# Nanobody variants against a bacterial FlgD Ig-like domain-containing protein

The target, a FlgD Ig-like domain-containing protein: MKRYAWAVLGLGLGVAGMQAAWGQTPQPTVELKQNYPNPFNPATTIPFSLSGDLFASGHRPVVSLKIYNVLAQLVAVPILQGTGETLDNLAVSCAGPAGCSYSAYWDGNVRDTGQAAASGVYIYQLVVDGRRFTKKMIVMK

The starting nanobody, numbered sequentially along the chain: QVQLVETGGGLVQPGGSLRLSCTASGFISSSSNATWYRQAPGKQRELVAVISGSGGNTNYTDSVRGRFTISRDNTKNMVYLQMNSLKPEDTAVYYCNVGSGSSWGQGTQVTVSS

The predicted pose of the binder on its target:
Amino acid sequence: MKRYAWAVLGLGLGVAGMQAAWGQTPQPTVELKQNYPNPFNPATTIPFSLSGDLFASGHRPVVSLKIYNVLAQLVAVPILQGTGETLDNLAVSCAGPAGCSYSAYWDGNVRDTGQAAASGVYIYQLVVDGRRFTKKMIVMK
Amino acid sequence: QVQLVETGGGLVQPGGSLRLSCTASGFISSSSNATWYRQAPGKQRELVAVISGSGGNTNYTDSVRGRFTISRDNTKNMVYLQMNSLKPEDTAVYYCNVGSGSSWGQGTQVTVSS
Repeated sequence: MKRYAWAVLGLGLGVAGMQAAWGQTPQPTVELKQNYPNPFNPATTIPFSLSGDLFASGHRPVVSLKIYNVLAQLVAVPILQGTGETLDNLAVSCAGPAGCSYSAYWDGNVRDTGQAAASGVYIYQLVVDGRRFTKKMIVMK
Repeated sequence: QVQLVETGGGLVQPGGSLRLSCTASGFISSSSNATWYRQAPGKQRELVAVISGSGGNTNYTDSVRGRFTISRDNTKNMVYLQMNSLKPEDTAVYYCNVGSGSSWGQGTQVTVSS
């Protein structure tokens, strides 16, 4: 949940109001972004980012990204672009102190059948160290 | 299990062309999408091209769009990558995958000497 506190009430006496007006805007530690293209056929990229705080003390966040249909059935587990590793309990690394951006790639095939997914709405769920984030995407053949 | 064999790699000069082939030893459904990947020395594996099961839709990574063409022949269980206007940056081992297969073939080496 993102919060922006631009509403500084002028009712406060100057010292207190000035301190409240300059509070830092919260930054998300995990951001799951909209896939592109969307709608797509046959394939799409799912971007996400992890802030540097998640890697503190040499920690490697454990990441899963899974694709479900509207019946909550698992359809696919995409791969991490660049490495080709499956995003299923994958410990990731980041050299950047502010964090890193990642791209998950789905070729549009259903894992269990090896067949291209049908047109429709699909849900992708990112899990980072047990925290869950979801968005939806559209296959349009 | 489906096994994939990539062929057609070789040494070419910049500006040259190669055609890669992917042969599956098992059944390939015309309902499955096919993908070419590549991995250069010291680099991570990257997507190159994808083709829908019917062959009617394709997608390419930006660095190859307009130069590479993915195609398939479902009657022969073959997937192809026509590579034109090759550059030294295209030097890599190329891998195909069909469906959500977890197995990789040995790949085929493409070397573009400057």

Every structure and binding outcome described here was predicted by computation, not measured.

## 1. Position 59

We begin with the starting nanobody as our template, the best design so far. The first swap was asparagine 59 to valine in CDR2, where the asparagine grazed the target's Pro37 and Ala43.

Predicted affinity fell sharply, and the variant had no reliable pose. Valine is hydrophobic but short and branched, so perhaps its shape did not suit this patch.

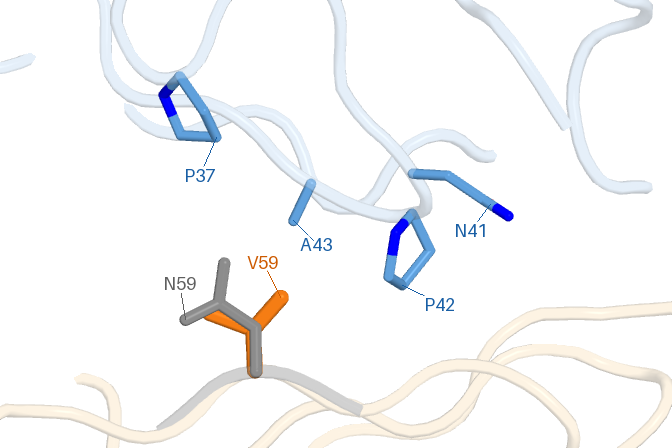
Asparagine 59 to valine on the template's pose, near target Pro37, Pro42 and Ala43, with the old side chain gray, the new one orange and target residues blue. The close-ups each come from a single predicted structure, whose polar contacts are dashed; the discussion ignores those that don't recur across predictions.

## 2. Positions 32 and 59

This variant paired serine 32 to lysine, in CDR1, with asparagine 59 to methionine. Ser32 had hydrogen-bonded to the backbone of target Gly114, while Asn59 only brushed target Pro37 and Ala43.

Predicted binding was greatly improved, making this the template. Lys32 rested against Gly114 without the hydrogen bond, Met59 covered target Pro37, Pro42 and Ala43, and the binder's Leu47 picked up target Gln81. Long, flexible methionine plausibly fitted a nonpolar patch that valine could not, although either swap could be responsible.

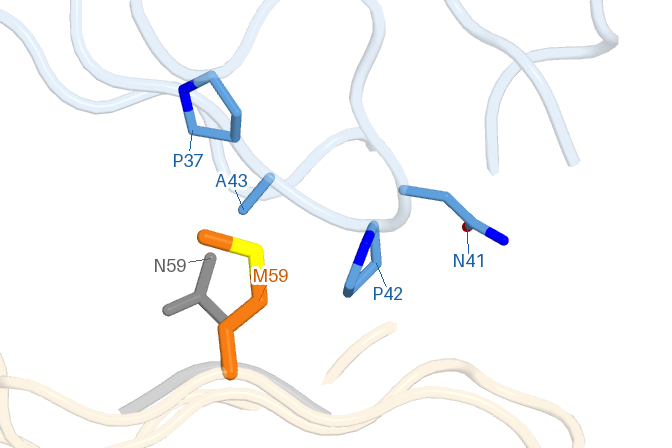
Asparagine 59 to methionine, beside target Pro37, Asn41, Pro42 and Ala43.

## 3. Position 51

What about isoleucine 51 to leucine? This CDR2 residue made only glancing contact with target Pro42.

The swap was predicted to be severely damaging, and no convincing pose emerged. So faint a contact hardly explains that; isoleucine may instead have supported the loop's shape.

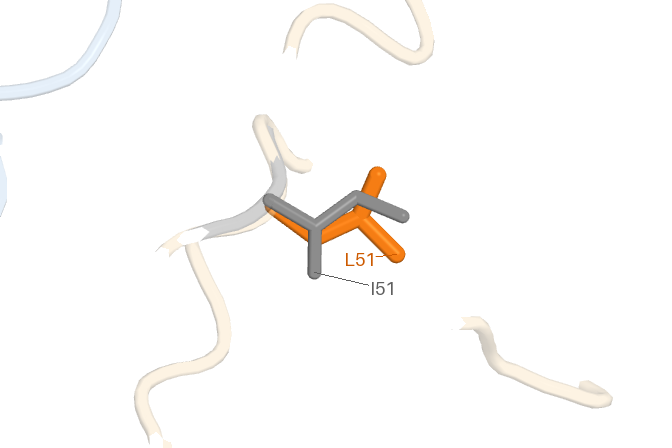
Isoleucine 51 to leucine, with no target residue close enough to draw.

## 4. Position 33

Next came asparagine 33 to glycine, in CDR1. The asparagine lay against target Pro42 and hydrogen-bonded to the backbone of target Asp107, while its own backbone bonded to target Asn109.

The predicted effect was strongly negative, with no dependable pose. Glycine probably removed a side-chain anchor and loosened the loop as well.

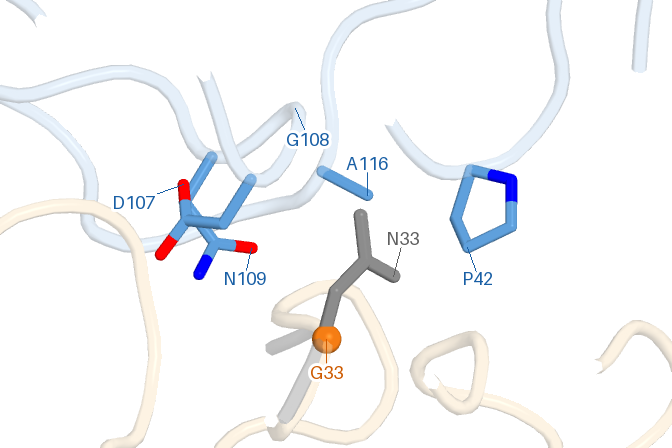
Asparagine 33 to glycine on the template's pose, near target Pro42, Asp107 and Asn109.

## 5. Position 53

Back in CDR2, the swap was glycine 53 to serine, at a position with no lasting target contact.

Predicted affinity rose, and the variant became the template. Ser53 just reached target Ala116. That is thin evidence for a cause, though serine may have steadied the loop in this setting.

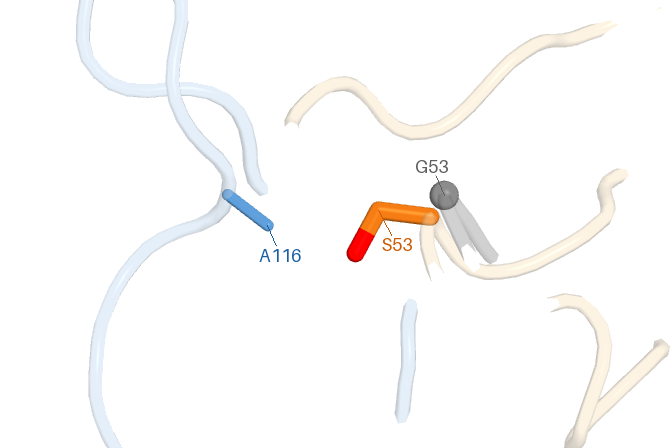
Glycine 53 to serine, beside target Ala116.

## 6. Position 29

Now take serine 29 to isoleucine. This CDR1 serine had no consistent contact with the target.

The variant scored above the template and replaced it. Ile29 also stayed clear of the target, but the binder's Lys32 gained a hydrogen bond to the backbone of target Gly114, while its Leu47 let go of target Gln81. The benefit was presumably indirect, through the shape of CDR1.

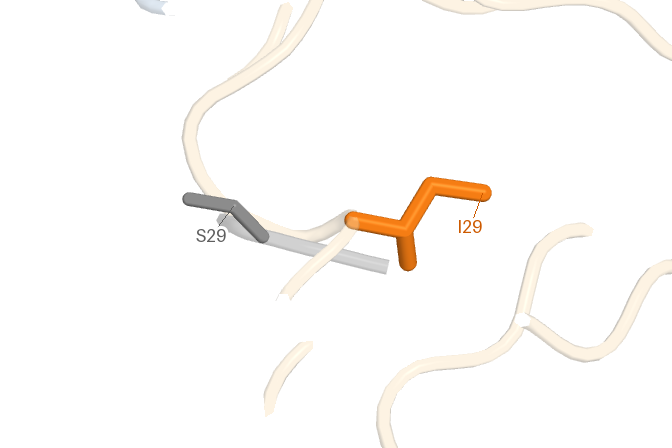
Serine 29 to isoleucine, with no target residue within drawing range.

## 7. Positions 31 and 99

Here serine 31 to glycine came with glycine 99 to glutamate. In CDR1, Ser31 leaned on target Gln115 and bonded backbone to backbone with target Ala116. In CDR3, the backbone of Gly99 hydrogen-bonded to target Asp107.

Predicted binding was drastically reduced, leaving no trustworthy pose. Glutamate may have been repelled by Asp107, or glycine may have slackened CDR1; we cannot separate the two.

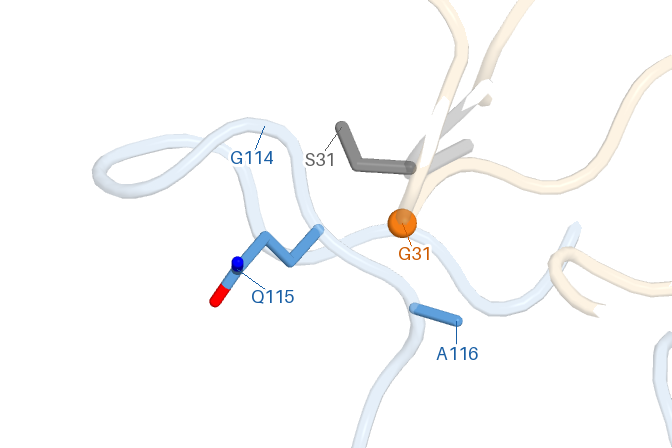
Serine 31 to glycine on the template's pose, near target Gly114, Gln115 and Ala116.

## 8. Position 99

The swap glycine 99 to serine came alone, again at the residue whose backbone bonded to target Asp107.

It was predicted to be tolerated, and the template stayed. Ser99 merely brushed Asp107, while the binder's Asn57 gained a hydrogen bond to the backbone of target Asn41. A small, neutral side chain apparently fitted, with loss and gain perhaps cancelling.

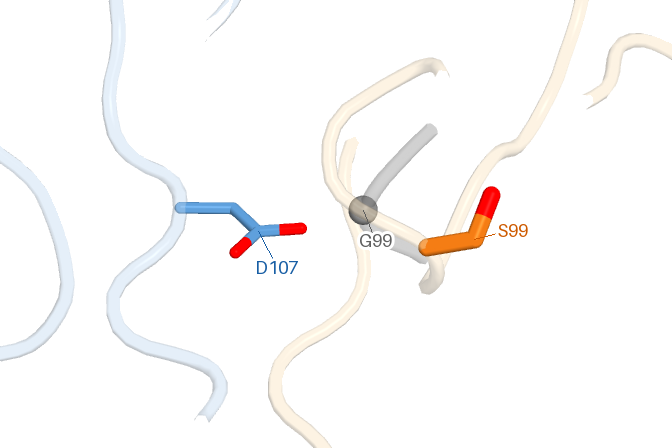
Glycine 99 to serine, beside target Asp107.

## 9. Positions 33, 51 and 53

This variant combined asparagine 33 to tyrosine, isoleucine 51 to valine and serine 53 to isoleucine. Asn33 met target Pro42 and hydrogen-bonded to target Asp107, Gly108 and Asn109. Ile51 and Ser53 skimmed target Pro42 and Ala116, respectively.

It scored far below the template and found no credible pose. A bulky ring replacing asparagine's amide is a likely culprit, but the CDR2 swaps could have contributed.

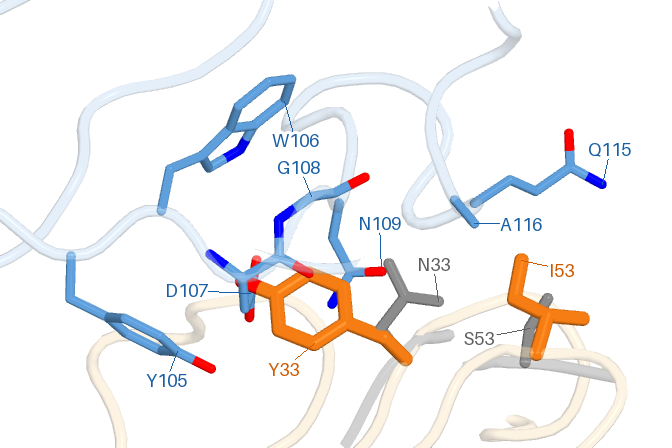
Asparagine 33 to tyrosine and serine 53 to isoleucine on the template's pose, near target Asp107, Gly108, Asn109 and Ala116.

## 10. Positions 31, 98 and 102

Consider serine 31 to tyrosine, valine 98 to proline and serine 102 to glycine. Ser31 engaged target Gln115 and Ala116. In CDR3, the backbone of Val98 hydrogen-bonded to target Asn109, and Ser102 grazed target Thr86.

Predicted affinity fell steeply. Tyr31 kept the serine's contacts, but Pro98 only skimmed target Asp107 and Asn109, and Gly102 had no steady partner. Proline lacks a backbone NH and restricts the chain, so I suspect it most, though it was never tested alone.

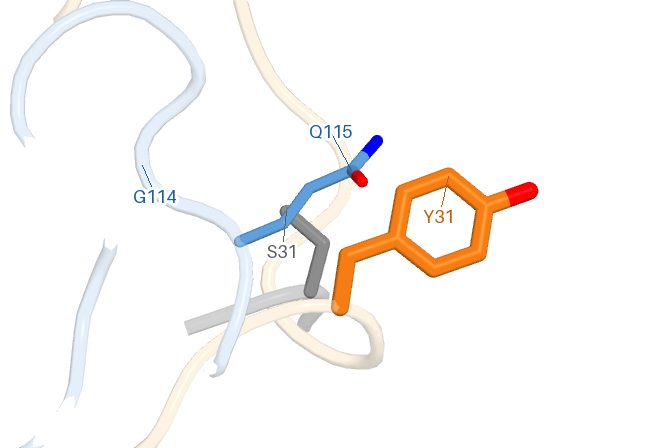
Serine 31 to tyrosine, beside target Gly114 and Gln115.

## 11. Position 33

Then came asparagine 33 to alanine, at the residue touching target Pro42 and bonding along target Asp107 to Asn109.

The swap was predicted to be highly damaging, with no reliable pose. Alanine is less flexible than glycine yet also failed, which points to the missing amide more than to a loosened loop.

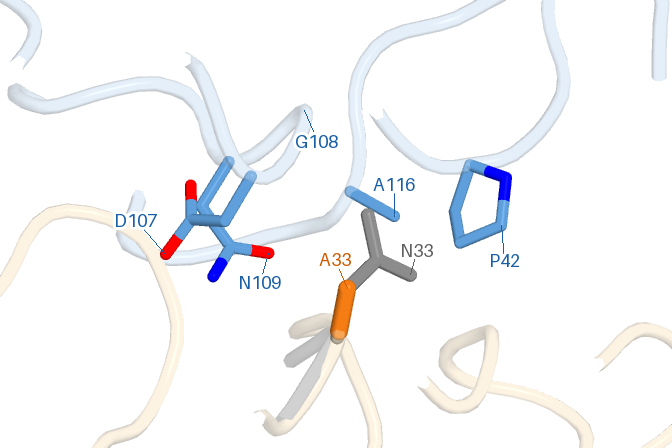
Asparagine 33 to alanine on the template's pose, near target Pro42, Asp107, Gly108 and Asn109.

## 12. Position 31

How about serine 31 to threonine, against target Gln115 and Ala116?

Predicted binding was essentially unchanged, so the template remained. Thr31 kept both the packing on Gln115 and the backbone bond to Ala116, suggesting that an extra methyl group mattered little.

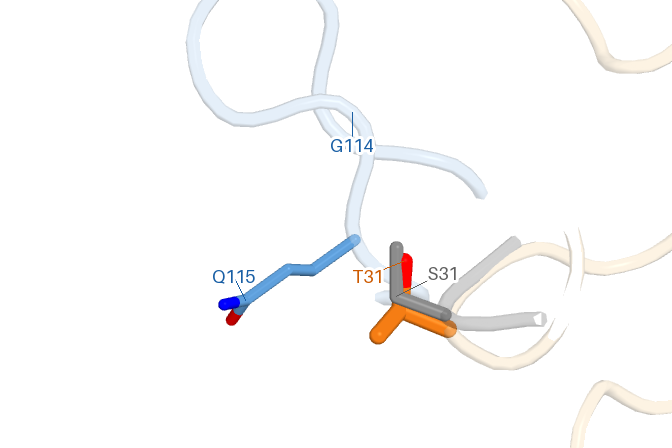
Serine 31 to threonine, beside target Gly114 and Gln115.

## 13. Positions 31, 54 and 101

These swaps all introduced charge: serine 31 to aspartate, serine 54 to aspartate and glycine 101 to arginine. Ser31 held target Gln115 and Ala116, Ser54 in CDR2 had no regular partner, and Gly101 in CDR3 lightly touched target Ile79, Gly84 and Thr86.

The predicted effect was positive, giving us a new template. Asp31 kept the old contacts and added a hydrogen bond to Gln115, while neither Asp54 nor Arg101 engaged the target steadily. The binder's Lys32 and Val98 lost their hydrogen bonds to target Gly114 and Asn109. A carboxylate accepting a bond from glutamine's amide is an appealing explanation, but no variant isolated it.

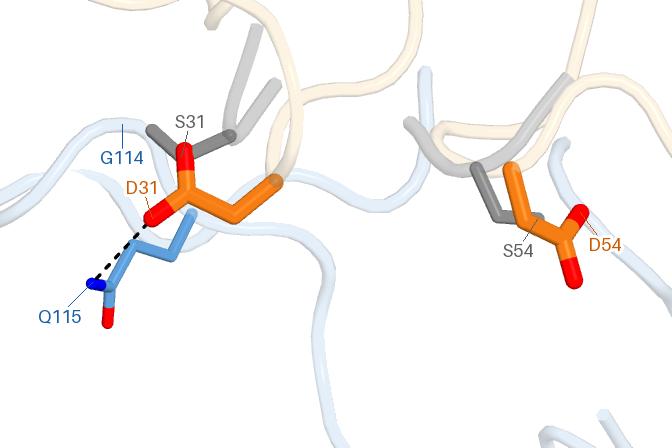
Serine 31 to aspartate and serine 54 to aspartate, with target Gly114 and Gln115.

## 14. Positions 31 and 100

Aspartate 31 to glutamate was joined by serine 100 to glycine. Asp31 packed against target Gln115 and bonded to it and to target Ala116; Ser100, in CDR3, hydrogen-bonded to target Asp107.

The pair was predicted to be tolerated but was not carried forward. Glu31 kept the bonds without the packing, and Gly100 bonded to Asp107 through its backbone. The binder's Lys32 gained bonds to the backbones of target Thr113 and Gly114, and its Asn33 settled against Ala116. These rearrangements seem to have evened out.

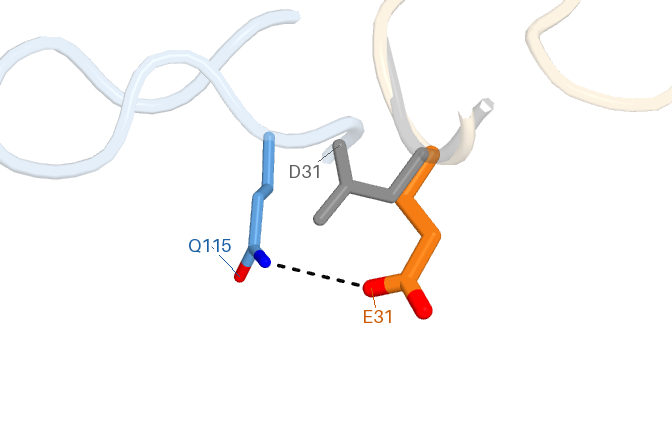
Aspartate 31 to glutamate, beside target Gln115.

## 15. Positions 33 and 50

Here we had asparagine 33 to serine and valine 50 to isoleucine. Asn33 touched target Pro42 and bonded along target Asp107 to Asn109, while Val50, in CDR2, sat against target Pro42 and Ala43.

Predicted binding was greatly reduced, and the pose became uncertain. Serine is polar but probably too short to replace asparagine, and the larger isoleucine may have added crowding.

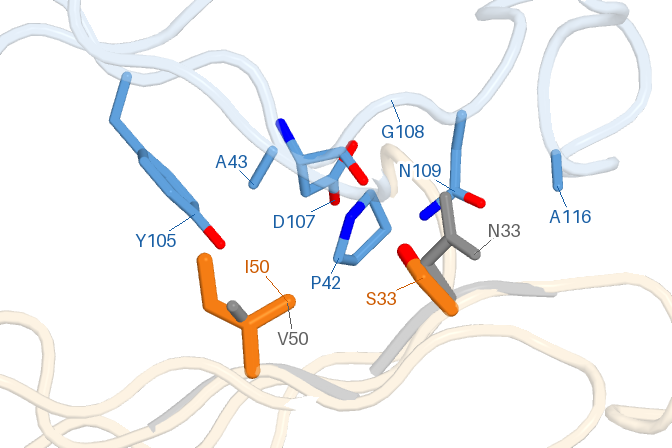
Asparagine 33 to serine and valine 50 to isoleucine on the template's pose, near target Pro42, Ala43 and Asp107.

## 16. Positions 35, 50 and 100

This variant carried threonine 35 to serine, valine 50 to proline and serine 100 to threonine. Thr35, in CDR1, both packed against and hydrogen-bonded to target Tyr105. Val50 met target Pro42 and Ala43, and Ser100 bonded to target Asp107.

It scored below the template. Ser35 kept the bond but lost the packing, Pro50 retained valine's contacts, and Thr100 disengaged. The binder's Lys32 regained its bond to target Gly114. The losses at Tyr105 and Asp107 could explain the decline, as could backbone strain from proline.

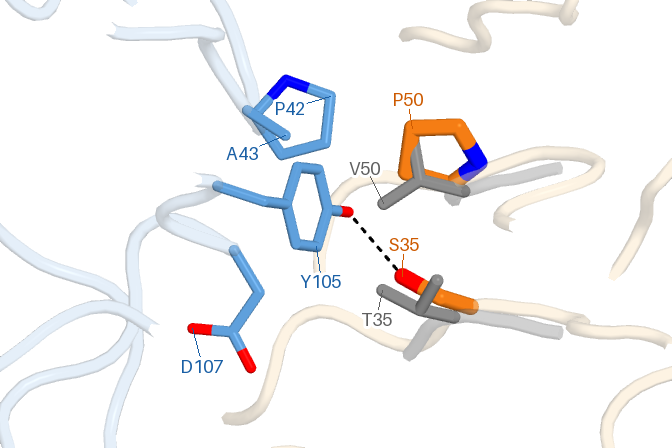
Valine 50 to proline and threonine 35 to serine, near target Pro42, Ala43 and Tyr105.

## 17. Position 53

The swap serine 53 to glycine restored the original residue where serine brushed target Ala116 and Lys141.

Predicted binding was about unchanged, and the template kept its serine. Gly53 made no lasting contact, so those light touches seemed dispensable. Serine's earlier advantage may have depended on the surrounding sequence.

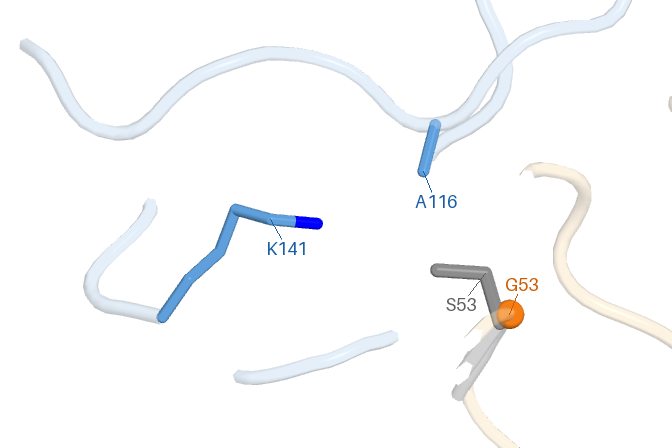
Serine 53 to glycine, with target Ala116 and Lys141.

## What the predictions favored

The best design was variant 13, which carried Ile29, Asp31, Lys32, Ser53, Asp54, Met59 and Arg101. It had a confidently modelled interface and scored far above the starting nanobody.

Its sequence: QVQLVETGGGLVQPGGSLRLSCTASGFIISDKNATWYRQAPGKQRELVAVISSDGGNTMYTDSVRGRFTISRDNTKNMVYLQMNSLKPEDTAVYYCNVGSRSSWGQGTQVTVSS

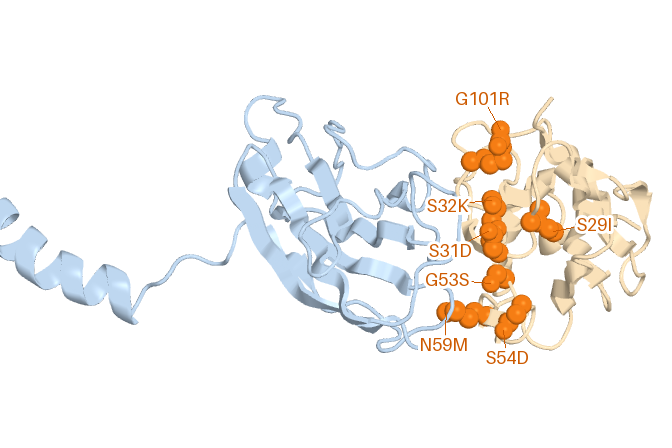
The final complex, with the target pale blue, the binder pale orange and side chains that differ from the start as orange spheres.

So what did this target want? Most clearly, the predictions favored the binder's Asn33, its amide bonding to the target backbone at Asp107 and Gly108. Every replacement lost the pose, including glycine and alanine on their own.

Over target Pro37, Pro42 and Ala43, they favored nonpolar side chains of the right shape: binder Val50 and a flexible Met59, with Ile51 preserved nearby. Binder position 31 accepted several side chains while keeping its backbone bond to target Ala116, and an acidic one could also bond to target Gln115. Near target Asp107, small, neutral residues suited binder positions 99 and 100, preferably with a hydrogen bond from 100.

The binder's Thr35, Tyr37 and Leu47 met target Tyr105, with Tyr37 also covering target Ile79. Its Gln44 and Arg45 held target Gly82, and its Ser52 and Asn57 met target Pro42 and Asn41. Of these, only Thr35 was ever swapped.

The predictions argued against replacing binder Asn33, and against valine at 59 or leucine at 51. More tentatively, because these came only in combinations, they disfavored proline at binder positions 50 or 98 and an acidic residue at 99, beside the target's Asp107.